Editing a minibinder against 3-isopropylmalate dehydratase small subunit

The target is the small subunit of a bacterial 3-isopropylmalate dehydratase.

Target sequence: MKRQLGRAWVFGDDVDTDLIYHNKYLAETDPEQMPQYAFEYYPGMEEFAKEVKPGDFVVAGKNFGCGSSREHAVYCLKYAGVPCILAETCSRIYYRNAINNGYPVLFVKGLSQSIKAGEIRTGDLLEVDLDTGAIRVERTGQELYGDAVSDLERDIMRAGGLFQYMKLARNR

Starting binder sequence: MTFREELKELITEHYEEGLEKGNEYIVYPESEKEEYIEQFLEMLDKIMDLIDFEDDEESREEILNFVKSYLSIM

Structure prediction before any mutation:
């Protein structure tokens, strides 16, 4: 059983790709250097890149990753050691980029409302099980449930990305 | 119709269905539609190159099954 323990970084609705990773940093091509720019232009989260620890979670409401396609917005979180995103809904393009890079998004019904109600806050310690989608907020003991990653998503994650997965399938 | 045109039609129909009917978890903005479709086709071009795709019935079926499986989880 694969449980992840880390702090929540809680955002709102409509967190677009420029807020996740500003377009002024698109010239960066080394994924290991991208985390330093994560959320730099999100009001109130300017210190995310300096304070995030491997294992911490991004928690968001509706329409996460809206806007233009930008793999940097996936890389900057993945390479910061954020093991998954918890969101109520996600834009089509962001989700495809996440899947292709083996980066899980757990969909949690009502998460936007939970955020607005203060039921999950930045700094809260979360236990997240990627296999079952079980989420526990340590401060309150509240339990939330995200959809587990699909078998295909898990296989892509284990391969290290979509193209690695396809290479393994070819060599069957 | 070419195989690539067939794939584009399948991806487009999926996106349009999501835009019209909605999805519990995925947002399908009209403004992102053309970018999504073009990038998906580019991804499939790279996959087909990677697996040394030969345009025959078996290979087409493998790609179509992958695309349908991929789309069904999103």

All structures and binding effects described here are computed, and none has been measured.

Q: The starting design is the first parent, meaning the best design so far. In its second helix, I47 rests against target L162, F163 and M166. Does I47F send predicted binding up, down, or leave it flat?

A: Down. The variant cannot be placed on the target with confidence, so its contacts offer no explanation.

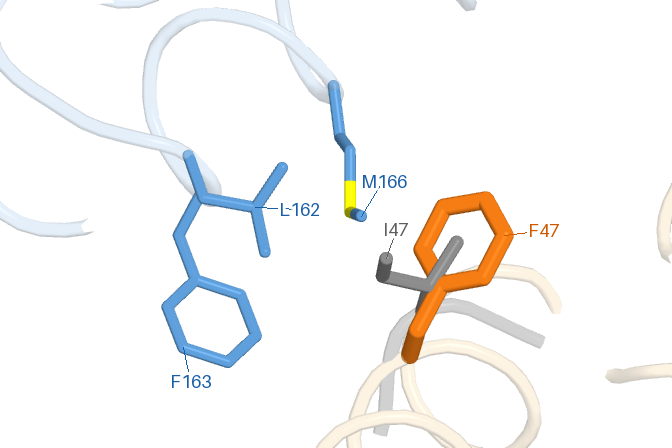
I47F beside target L162, F163 and M166, with the old side chain gray, the new one orange and target residues blue. These views use one predicted model apiece and draw its polar contacts as dashes; the text counts only contacts that most of the models share.

Q: Further along helix 2, binder I51 leans on target R170. Is binding predicted to be tighter or looser after I51A?

A: Looser. No reliable bound arrangement emerges. Alanine may be too short to support the arginine side chain, but that is an inference.

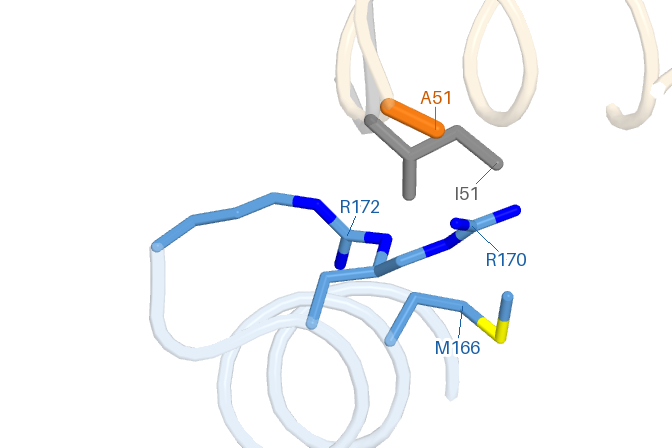
I51A with target M166, R170 and R172.

Q: H14, in the binder's first helix, only grazes target R92. Is H14D an upgrade over the parent for predicted binding?

A: Yes, it's an upgrade. D14 forms a salt bridge with target R92, and a negative charge probably suits that arginine better than a mostly neutral histidine does. H14D is carried forward.

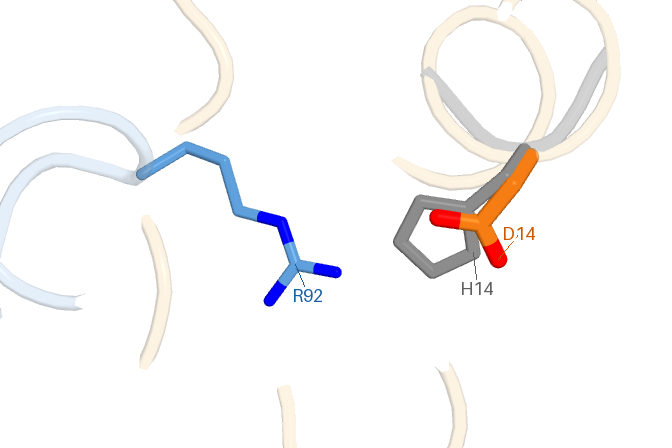
H14D with target R92.

Q: I47Y replaces the helix 2 isoleucine that meets target L162, F163 and M166. Is predicted binding up, down, or flat?

A: Flat, so the parent stays. Y47 keeps only target M166, while binder V27 gains contact with target S91. Ring size alone therefore seems not to explain the I47F result, although the parents differ.

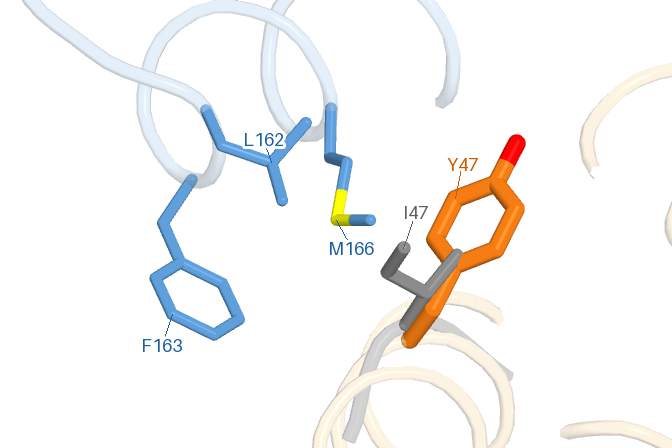
I47Y with target L162, F163 and M166.

Q: Binder loop residue I26 lies against target R92, Y95 and F107. Should we expect tighter or looser binding after I26Q?

A: Neither, really, and I26 stays. Q26 hydrogen-bonds to target R92 and keeps Y95 but loses F107. Among other shifts, binder F40 settles against target R96 and binder Y70 leaves target I99. The gains and losses may cancel.

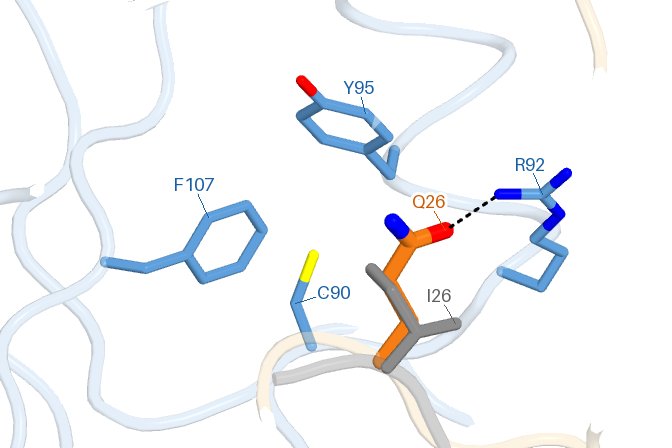
I26Q with target C90, R92, Y95 and F107.

Q: L50, in binder helix 2, touches target F163, M166 and K167. Is L50I a predicted upgrade over the parent?

A: No, it's a sideways move and is not kept. I50 has the same partners, and binder M43 picks up target F163. This patch apparently accepts either branched hydrophobic shape.

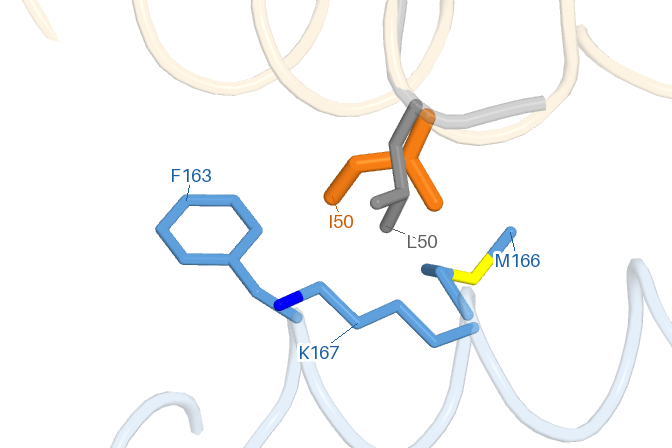
L50I with target F163, M166 and K167.

Q: F40, in binder helix 2, scarcely reaches target R96. Up, down, or flat: what does F40M do to modelled binding?

A: Up, by a large margin. M40 packs against target R96, although binder Y36 loses a backbone hydrogen bond to that residue. Flexible methionine probably fits along the arginine's carbon chain better than a rigid ring does. The parent now carries H14D and F40M.

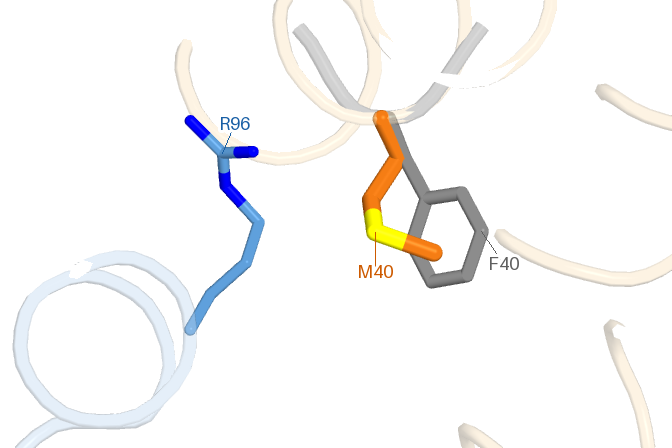
F40M with target R96.

Q: M74, at the binder's tail, contacts target Y95. Is predicted binding tighter or looser after M74F?

A: Looser. F74 keeps target Y95 and also reaches F107 and D147, so wider contact brings no benefit. Placing a nonpolar ring against the charged aspartate may carry a cost.

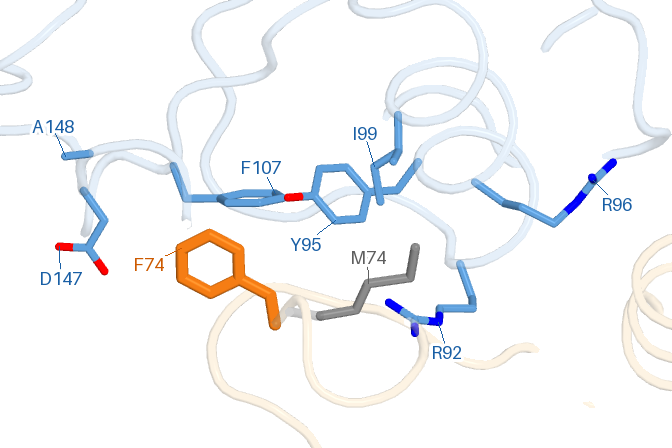
M74F amid target residues including Y95, F107 and D147.

Q: Binder loop residue V27 touches target S91, and its backbone hydrogen-bonds to the backbone of target C90 and R92. Does V27L upgrade computed binding?

A: No, it's a large downgrade. The backbone bonds survive, but L27 meets target N63 and T89 instead of S91. With its backbone pinned, the longer side chain may lack room to settle.

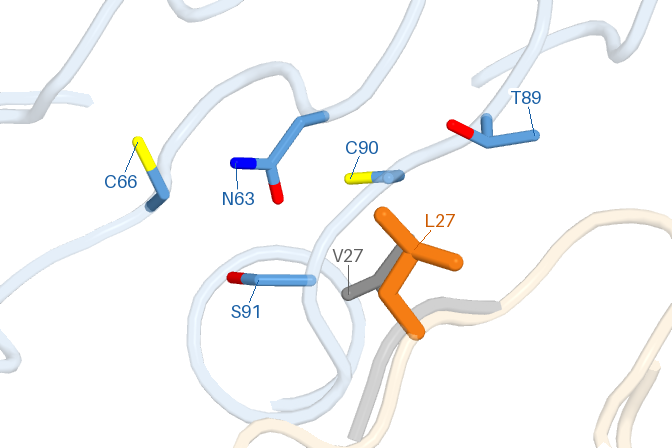
V27L with target N63, C66, T89, C90 and S91.

Q: I73, in binder helix 3, sits against target I99 and L152. Is predicted binding up, down, or flat with I73L?

A: Flat, and the parent is unchanged. L73 keeps those partners and adds target Y95 and a backbone hydrogen bond to target R92. Similar hydrophobic side chains seem to serve equally here.

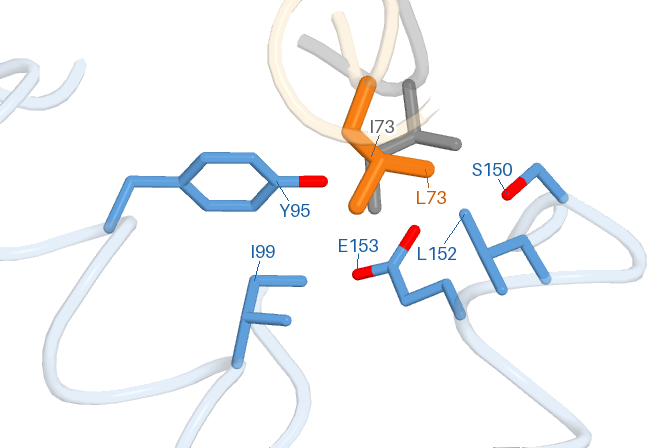
I73L with target Y95, I99, S150, L152 and E153.

Q: This step makes L50Y, where the helix 2 leucine meets target F163, M166 and K167. Is modelled binding tighter or looser?

A: Looser. Y50 retains target F163 and K167 but loses M166, while binder F66 gains target Y165. The flat ring probably fits this patch less well than leucine or isoleucine.

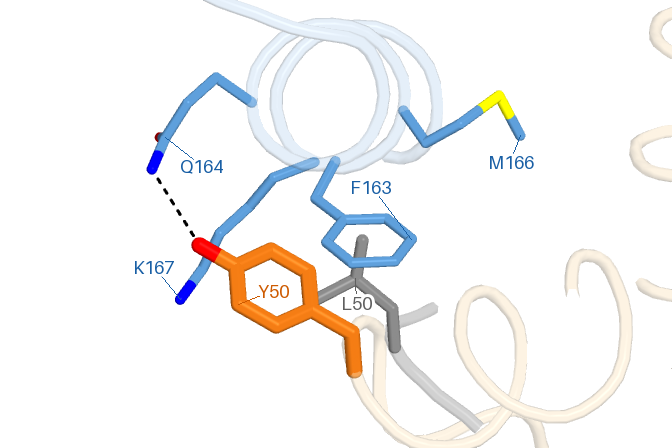
L50Y with target F163, Q164, M166 and K167.

Q: L50S replaces that same leucine on target F163, M166 and K167. Is it an upgrade for predicted binding?

A: No, it's a downgrade. S50 only brushes target F163. Binder I51 gains target M166, but binder D52 loses its salt bridge to target R170. Serine is probably too small and polar to cover this surface.

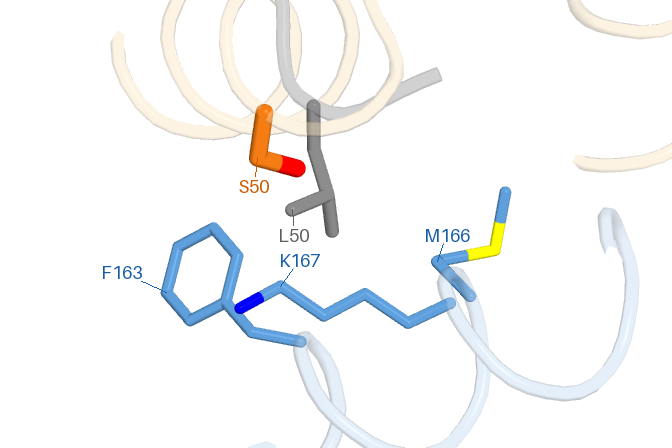
L50S with target F163, M166 and K167.

Q: In the current parent, D14 of binder helix 1 has no persistent target contact. Does D14Q move predicted binding up, down, or leave it flat?

A: Down, sharply. Q14 also lacks a stable partner, and binder I73 loses target I99. The contacts hardly explain so large a drop, but longer-range attraction between the aspartate and target R92 may matter.

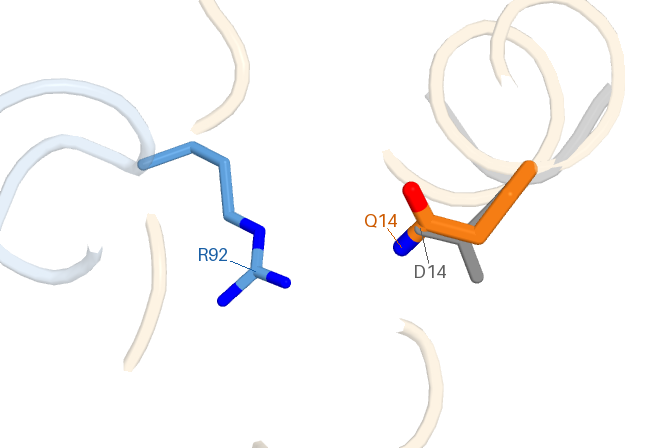
D14Q with target R92.

Q: Binder loop residue E24 lies along target K109 and forms a salt bridge with it. Is computed binding tighter or looser after E24Q?

A: Neither, really, so E24 stays. Q24 only skims target E88, T89 and K109. The salt bridge seems to add little, perhaps because water competes for both charges.

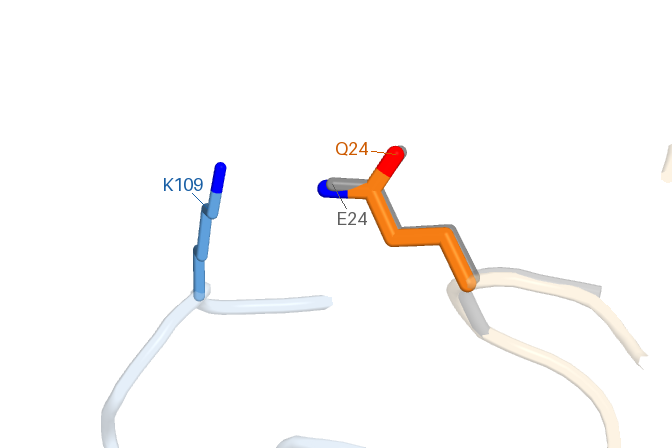
E24Q with target K109.

Q: D14A replaces the helix 1 aspartate, which lacks a steady target partner. Is it a predicted upgrade over the parent?

A: No, it's a large downgrade. A14 makes no lasting contact either. Histidine, glutamine and alanine all trail aspartate, which suggests that the negative charge matters, though the contacts cannot establish this.

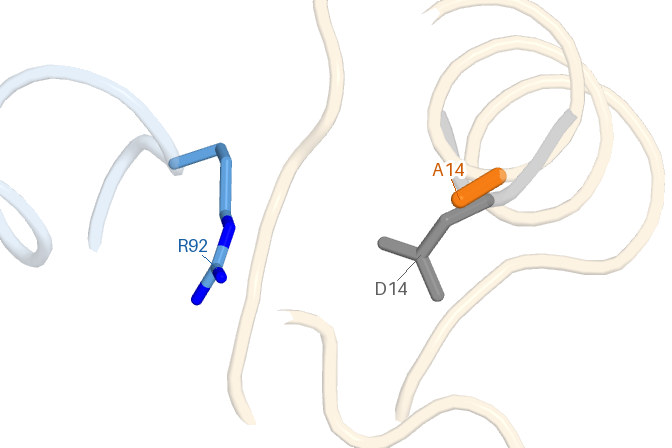
D14A with target R92.

Q: F66, in binder helix 3, rests on target L162 and M166. Up, down, or flat: how does F66Y affect predicted binding?

A: Far down. Y66 keeps target M166 but loses L162. The added hydroxyl may be hard to accommodate among these nonpolar side chains.

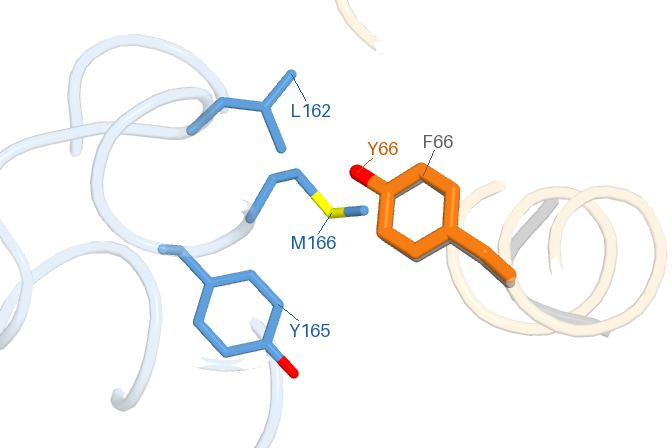
F66Y with target L162, Y165 and M166.

Q: F66L replaces the same ring on target L162 and M166. Is binding expected to be tighter or looser?

A: Much looser. L66 retains only target M166. Binder E62 replaces D52 as the salt-bridge partner of target R170, and binder I73 loses target I99. Both edits at position 66 lose target L162, suggesting that phenylalanine is particularly well shaped to span this patch.

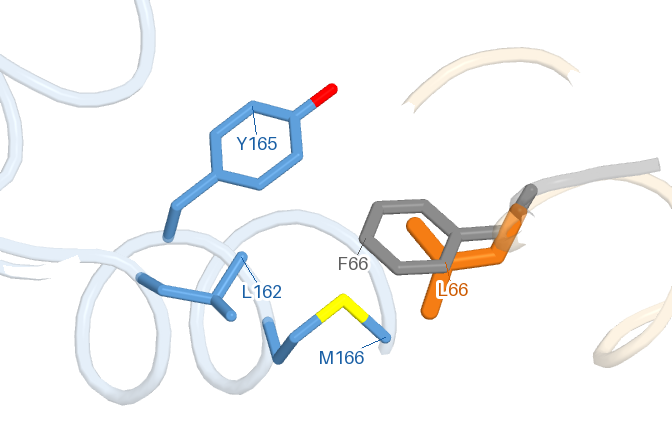
F66L with target L162, Y165 and M166.

Q: Y70, in binder helix 3, lies against target R96 and I99 and hydrogen-bonds to target N100. Is Y70T an upgrade for modelled binding?

A: No, it's a large downgrade. T70 makes just a backbone hydrogen bond to target R96. Binder M74 also loses target Y95, and binder D52 loses its bridge to target R170. Threonine probably lacks the reach to replace either the ring's packing or its hydroxyl.

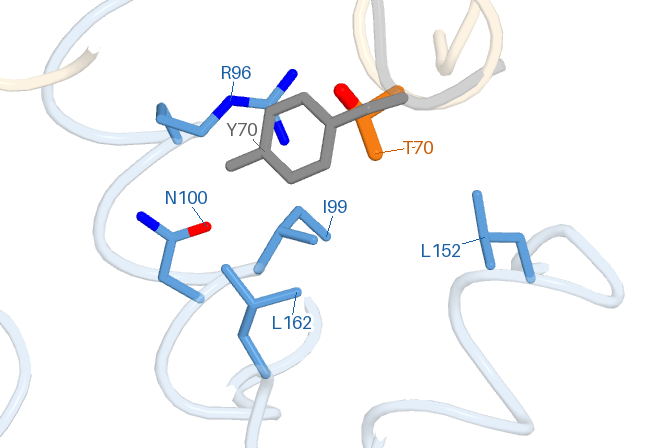
Y70T with target R96, I99, N100, L152 and L162.

The best design carries H14D and F40M. It is predicted to bind far better than the start, with a confidently modelled interface.

Final binder sequence: MTFREELKELITEDYEEGLEKGNEYIVYPESEKEEYIEQMLEMLDKIMDLIDFEDDEESREEILNFVKSYLSIM

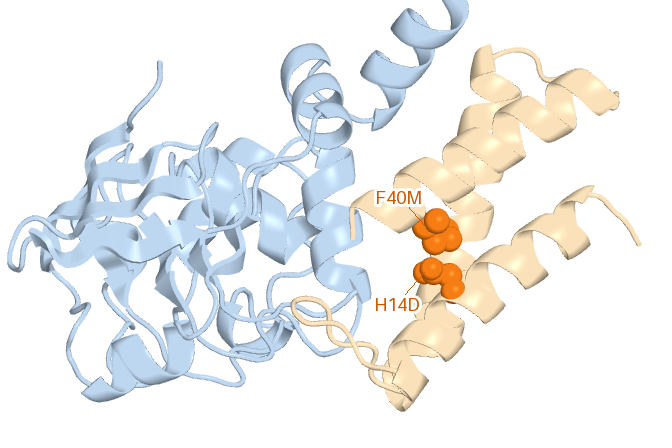
The final complex, with the target pale blue, the binder pale orange and the side chains changed by H14D and F40M as orange spheres.

The predictions favor a binder that complements target R92 and R96, with aspartate at binder position 14 and flexible methionine at 40. In the modelled interface, binder Y25 and V27 pair with the target backbone around C90, while binder Y36 and Q39 hydrogen-bond to those arginines. Of these, only V27 is tested, and compact valine is strongly preferred to leucine.

Over target L162, F163, M166 and R170, the predictions favor branched hydrophobic side chains at binder 47, 50 and 51, though tyrosine is tolerated at 47, and phenylalanine at 66. Binder 70 is better served by tyrosine, which reaches target I99 and N100. Binder positions 24 and 26 tolerate glutamine, and 73 tolerates leucine. The edits to avoid, on these predictions, are those that neutralize binder 14, lengthen 27, shrink 50, 51 or 70, put tyrosine or leucine at 66, or introduce tyrosine at 50 or phenylalanine at 47 or 74.